# A minibinder on the face of a bacterial four-helix bundle protein

The surface covered by this binder was mostly helical: aromatic and aliphatic side chains, bordered by charged and polar ones. It belonged to a bacterial four-helix bundle protein, and the binder was a helical chain of 68 residues.

Target sequence: MDKWIIGLMENIDAIDITNNGRGGKMTEYTRRRNKNRGYMTLRVWHKAIDLYKLVCKIVYADNKIEFKLRAQIADAAQSISSNISEGYSRRSINEYIQHVYISLGSLSETLSRAIAFKAAGQISEEQFEQLDVLHYEVENHAWRLLESLEKKRDEGTWVTRASDDMEKYHPKEDPTIQKSINRPIQ

Starting binder: MTREERRRELARKMAKNAIELLRTPEGQEFLAMLQAKGPGASMISSVRIMAEFLRAAGYDALADRLLR

Predicted structure:
Amino acid sequence: MDKWIIGLMENIDAIDITNNGRGGKMTEYTRRRNKNRGYMTLRVWHKAIDLYKLVCKIVYADNKIEFKLRAQIADAAQSISSNISEGYSRRSINEYIQHVYISLGSLSETLSRAIAFKAAGQISEEQFEQLDVLHYEVENHAWRLLESLEKKRDEGTWVTRASDDMEKYHPKEDPTIQKSINRPIQ
Amino acid sequence: MTREERRRELARKMAKNAIELLRTPEGQEFLAMLQAKGPGASMISSVRIMAEFLRAAGYDALADRLLR
């Protein structure tokens, strides 16, 4: 049954996502601090954080949304970035891929809850449009990440990125480390 | 590809990957780790999300096993 997410999404007009503003350079200080935070080099991670911020801005504004429901959509939105970062640290590529799929599930939950708020008149059409555009951007980046990971898995070229402080990991059946697979799409 | 087509493909691909995880001991250990962490999102846990995708792809028995 693919209806509980897909059917709800079928009622949303396609949104052109052409915003590329989060691709700016990291400072050298931030880059050094981030060697244990490699997921912060991923465009999808930054876009997920942007979506979380927008969700909080909208649902904690002056509206008629019950506190419990505000917290629920904020938690769903926060889970998008947290699952990406959890997956990034996994040693198995299948586990990493699964975490990215789970983050897409949280993304769908976030949009589904936003649609309900719009339908109930609790957020404006403009507020919903902002959420929908950013949701689509996160979805696109997540798909690109998944395609890259699935290609590496299928070619046997994935190597773990669990930690920069560890010795080079040599998976039992897997090939060499490929750091470029986790770099932001430029 | 439309948004709807992408989402339908998402369900199929996630289900396929979850099935591959369930076929191996290391994948089963990964699943047990997710269950032990409890909810990853407000009312929706990682395991529940996986089960929802499995049901959407027609794998109800596997979804039940995953939630057990």

All structures and binding effects described here came from a model, with no experiment behind them. Each variant was compared with the parent sequence, meaning the best design up to that point.

## R7Y + L10F + R55M

R7Y + L10F + R55M came out far behind in the prediction. Binder Leu10 had rested against target Tyr101, Leu104 and Trp143, whereas Arg7 only grazed target Ser108 and Arg55 had no lasting contact. The variant could not be placed reliably, and blame could not be divided among its mutations.

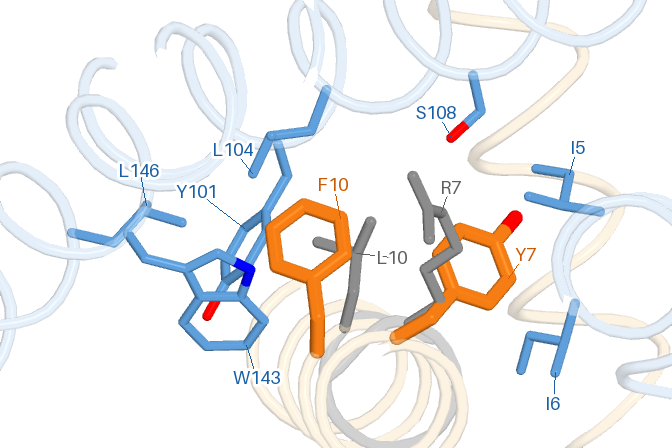
L10F and R7Y overlaid on the parent pose near target Tyr101, Leu104, Ser108 and Trp143, with old side chains gray, new ones orange and target residues blue. Only one of the repeated predictions is pictured each time, with dashes for its possible hydrogen bonds; the discussion ignores those that don't recur across predictions.

## E26L

With E26L, predicted binding was much weaker. Binder Glu26, in helix 2, had only brushed target Glu95, and the leucine variant found no dependable binding mode. So marginal a contact did not explain the loss.

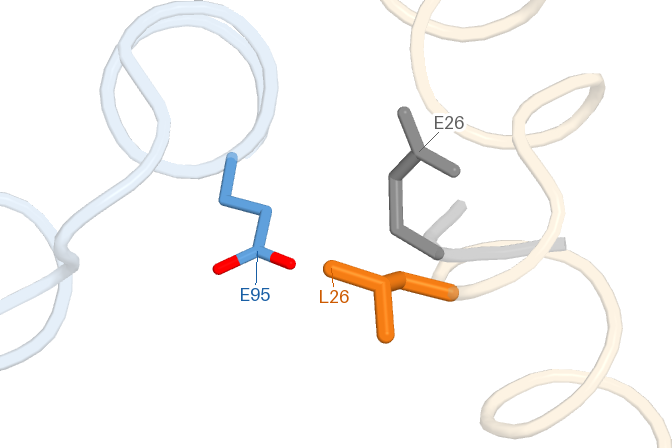
E26L overlaid on the parent pose beside target Glu95.

## M14Y

M14Y was disfavored by the calculation. Binder Met14 had lain against target Gln98 and Tyr101 from helix 1; with tyrosine, the arrangement became uncertain. A rigid ring may not have fitted where a flexible chain did.

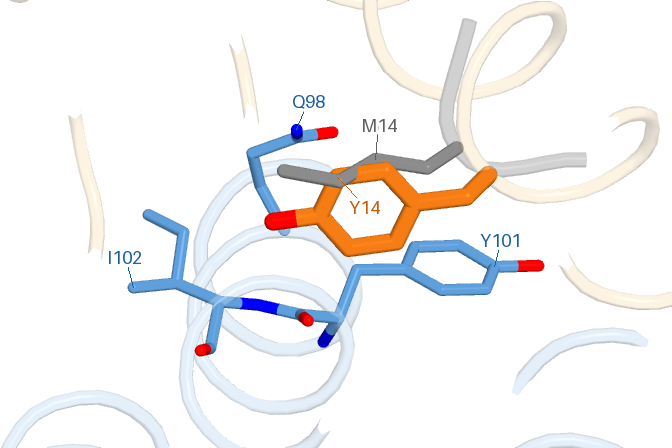
M14Y overlaid on the parent pose near target Gln98, Tyr101 and Ile102.

## A56R

A56R was predicted to be highly damaging. Binder Ala56, in helix 3, had made no consistent target contact, and the variant had no reliable placement. Arginine may have needed too much room, though the contacts offered no explanation.

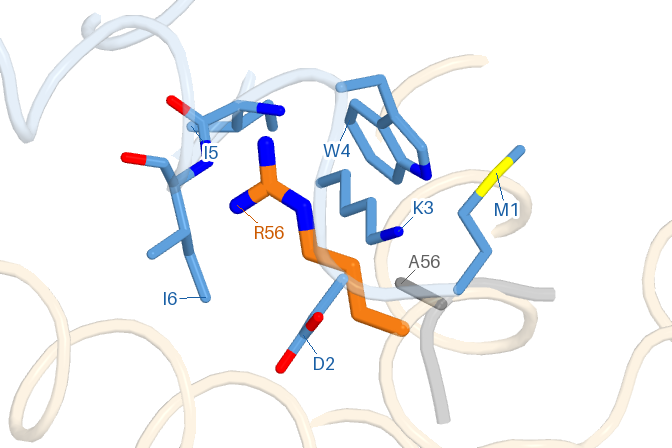
A56R overlaid on the parent pose near target residues Met1 to Ile6.

## L34K + I49L + F53L

The modelled interface deteriorated sharply with L34K + I49L + F53L, leaving no trustworthy pose. Binder Ile49 had covered target Ile102 and Gly105, Phe53 had also covered Gly105, and Leu34 had skimmed target His99 and Ile102. Altered nonpolar shapes or the added charge could have been responsible.

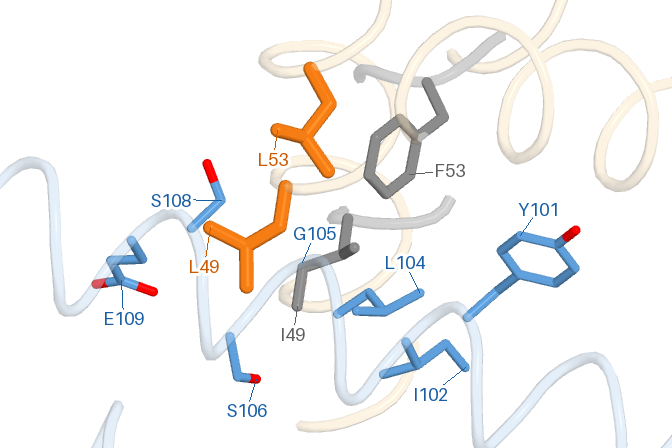
I49L and F53L near target Ile102, Gly105 and Glu109.

## R7A + M43I + S46R

R7A + M43I + S46R was strongly disfavored, and the model could not settle on a complex. Binder Ser46 had sat against target Ile102, while Arg7 and Met43 scarcely reached the target. A long, charged residue at 46 may have crowded Ile102, but that mutation was not tested alone.

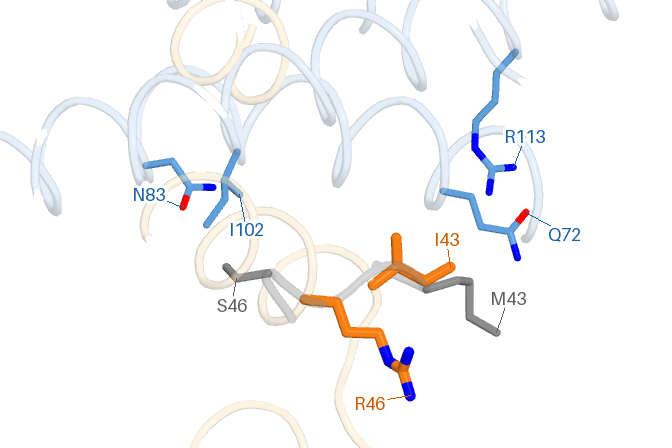
S46R and M43I overlaid on the parent pose near target Gln72, Asn83, Ile102 and Arg113.

## M50E

Predicted binding was weaker with M50E. Binder Met50, in helix 3, had nestled against target Gln98 and Ile102, whereas the glutamate variant had no convincing pose. Burying a carboxylate beside isoleucine would probably have cost hydration with little in return.

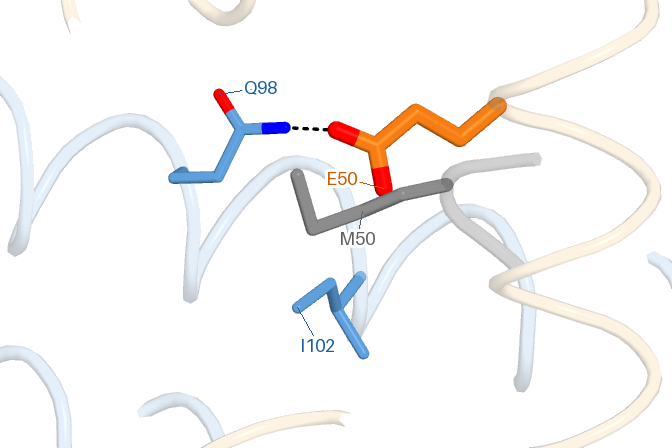
M50E beside target Gln98 and Ile102.

## F30I

F30I came out behind in the prediction. Binder Phe30, in helix 2, had spanned target Arg90, Glu95, Gln98 and His99; isoleucine reached only Gln98. The binder shifted, gaining hydrogen bonds at Ser42 but losing the contacts of Leu10 with target Tyr101 and Leu104. The broad ring apparently helped seat the binder.

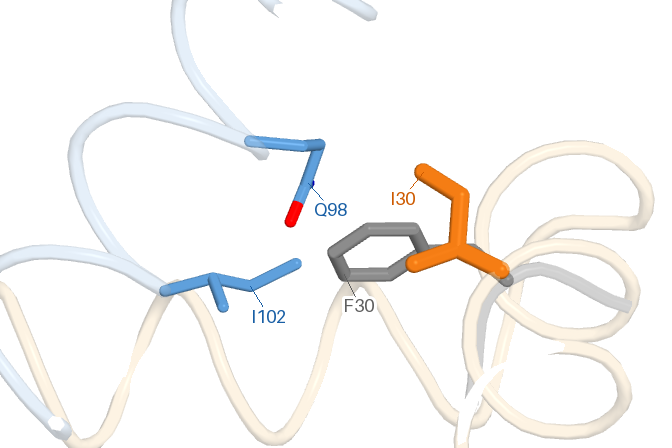
F30I near target Gln98 and Ile102, with the parent overlaid on the new pose.

## M43F

The modelled interface improved with M43F. Binder Met43, in the loop before helix 3, had hardly met target Gln72, but phenylalanine lay against Ala71, Gln72 and Asp75. The pose shifted, and the backbones of binder Phe43 and Ile44 both hydrogen-bonded to Asp75. The ring plausibly steadied the loop against this helix. M43F was carried forward.

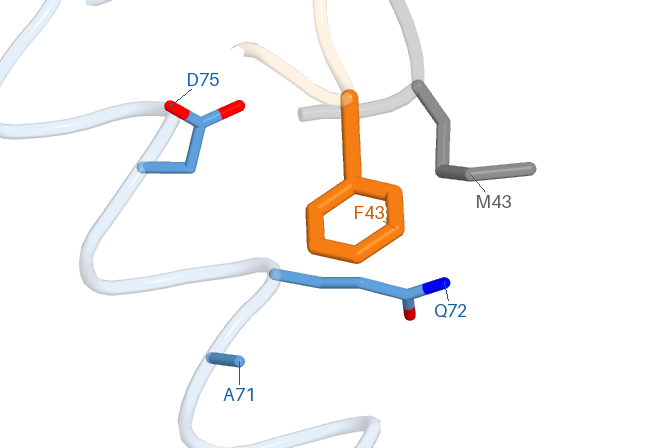
M43F beside target Ala71, Gln72 and Asp75.

## K13R

K13R was favored by the calculation. In the parent sequence, binder Lys13 touched target Tyr101 and formed a salt bridge with Glu150. Arginine kept both and added Trp143, probably because its flat guanidinium group suits aromatic neighbors. Nearby, binder Asn17 gained contact with target Ile97. K13R joined M43F in the parent sequence.

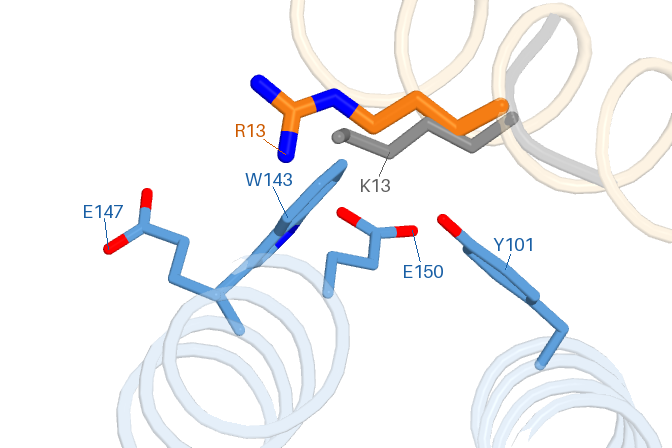
K13R near target Tyr101, Trp143 and Glu150, with the parent overlaid on the new pose.

## S45Q

S45Q fell far behind in the prediction. Neither serine nor glutamine at this binder loop position held a target contact. Yet the pose moved, and although a few contacts formed, binder Arg12 and Lys16 lost target Gln186 and Ile185. The effect seemed indirect, perhaps acting through loop shape.

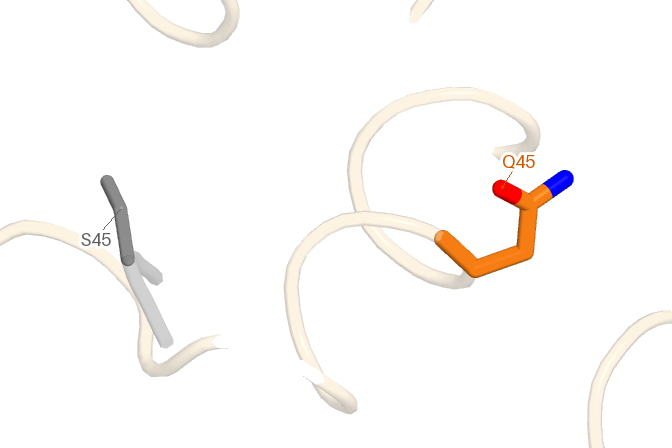
S45Q with the parent overlaid on the new pose and no target residue close enough to draw.

## N17H

N17H made predicted binding much weaker. Binder Asn17, in helix 1, had hydrogen-bonded to target Gln98, Arg153 and the Asn94 backbone while touching Ile97 and Tyr101. Histidine lay against Asn94, Ile97, Gln98 and Tyr101 and kept all those hydrogen bonds except the one to Gln98. Farther away, binder Ser42 lost its bond to target Asp75, and Phe43 left Gln72. The local changes alone did not readily explain so large a loss.

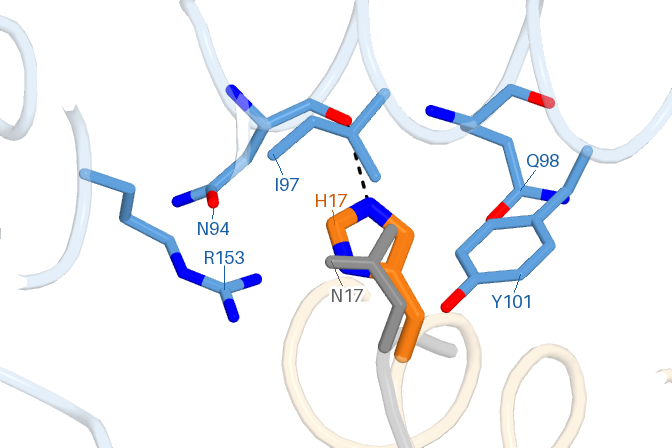
N17H among target Asn94, Ile97, Gln98, Tyr101 and Arg153.

## N17H + A18V + M33R

N17H + A18V + M33R came out ahead in the prediction. Binder His17 again met target Asn94, Ile97, Gln98 and Tyr101, now without hydrogen bonds, and Val18, like alanine, only grazed Gln98. Binder Met33 had brushed target Arg90, whereas Arg33 formed a salt bridge with Glu95. That pairing may have helped, but neither M33R nor A18V was tested alone. The effect of His17 evidently depended on its companions, and all three mutations were kept.

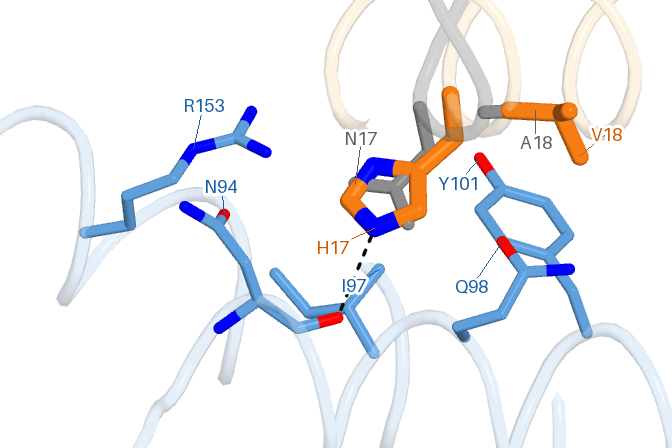
N17H and A18V near target Asn94, Ile97, Gln98, Tyr101 and Arg153.

## L10F

L10F by itself was predicted to be severely damaging. Phenylalanine touched the same target residues as binder Leu10: Tyr101, Leu104 and Trp143. However, binder Ile44 lost its hold on target Asp75, and Arg23 no longer lay against Ile181. The extra bulk may have disturbed the fit at a distance.

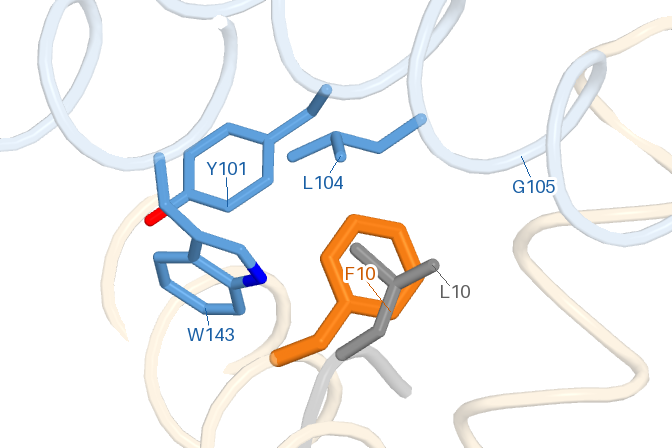
L10F among target Tyr101, Leu104, Gly105 and Trp143.

## I49E

The calculation heavily disfavored I49E. Binder Ile49 had covered target Ile102 and Gly105, and with glutamate no reliable complex emerged. This nonpolar patch probably offered a charge no compensation for lost water.

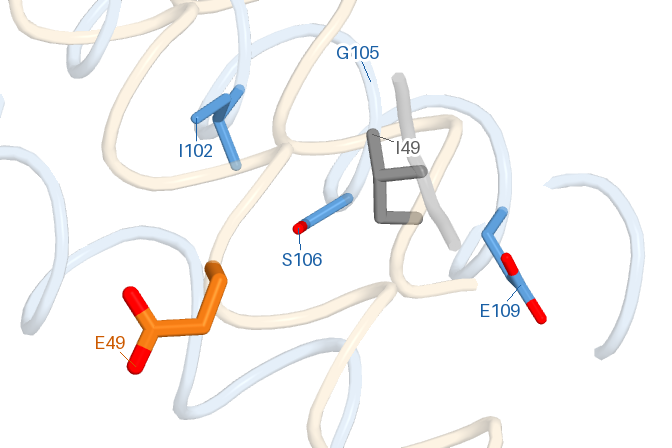
I49E overlaid on the parent pose near target Ile102, Gly105, Ser106 and Glu109.

## L10Y

With L10Y, the modelled interface deteriorated greatly. Tyrosine kept the contacts of binder Leu10 with target Leu104 and Trp143 but exchanged Tyr101 for Glu139. Binder Ser42 and Phe43 lost their hydrogen bonds to target Asp75. As with phenylalanine, a ring here seemed to loosen the distant loop.

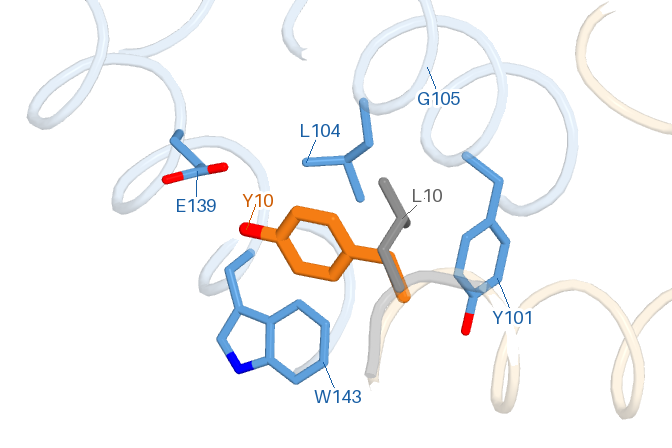
L10Y near target Tyr101, Leu104, Glu139 and Trp143.

## A15I + E29Q + F30L

Predicted binding was far weaker for A15I + E29Q + F30L, which lacked a credible pose. Binder Ala15 had skimmed target Ile185, Glu29 had met Lys168 and Tyr169, and Phe30 had covered Glu95, Gln98 and His99. Losing the ring echoed F30I, but the other mutations could also have contributed.

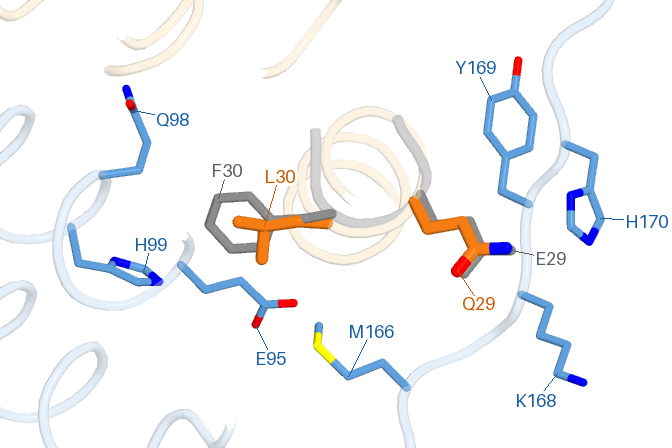
F30L and E29Q overlaid on the parent pose near target Glu95, Gln98, His99, Lys168 and Tyr169.

## What the predictions favor

The best design carried K13R + N17H + A18V + M33R + M43F. It came out far ahead of the starting binder in the prediction, with a confidently modelled interface.

Final binder: MTREERRRELARRMAKHVIELLRTPEGQEFLARLQAKGPGASFISSVRIMAEFLRAAGYDALADRLLR

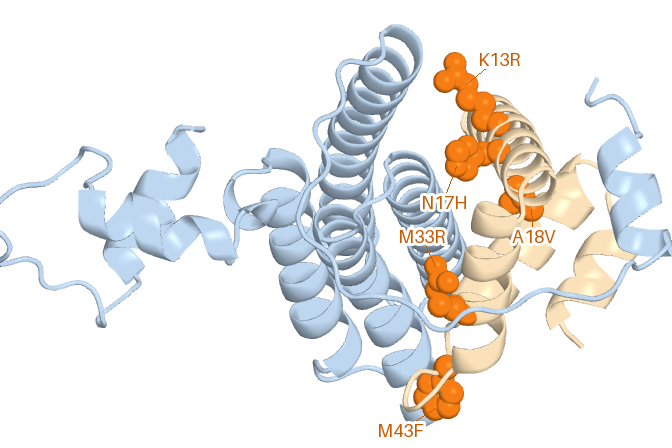
The final complex, with the target pale blue, the binder pale orange and the side chains changed from the start as orange spheres.

The predictions favored nonpolar side chains of fitting shape along the target helix from Asn94 to Gly105: leucine at binder position 10, methionine at 14 and 50, isoleucine at 49 and a broad phenylalanine at 30. Phenylalanine also suited position 43, where the loop hydrogen-bonded to target Asp75. Arginine suited position 13, meeting both aromatic rings and target Glu150. His17, Val18 and Arg33, the last paired with target Glu95, were favored only as a set, His17 having been damaging alone.

The calculations argued against aromatic rings at binder positions 10 and 14, glutamate at 49 or 50, and loss of the ring at 30. They also disfavored E26L, S45Q and A56R, so positions with little or no target contact could not be assumed free to vary.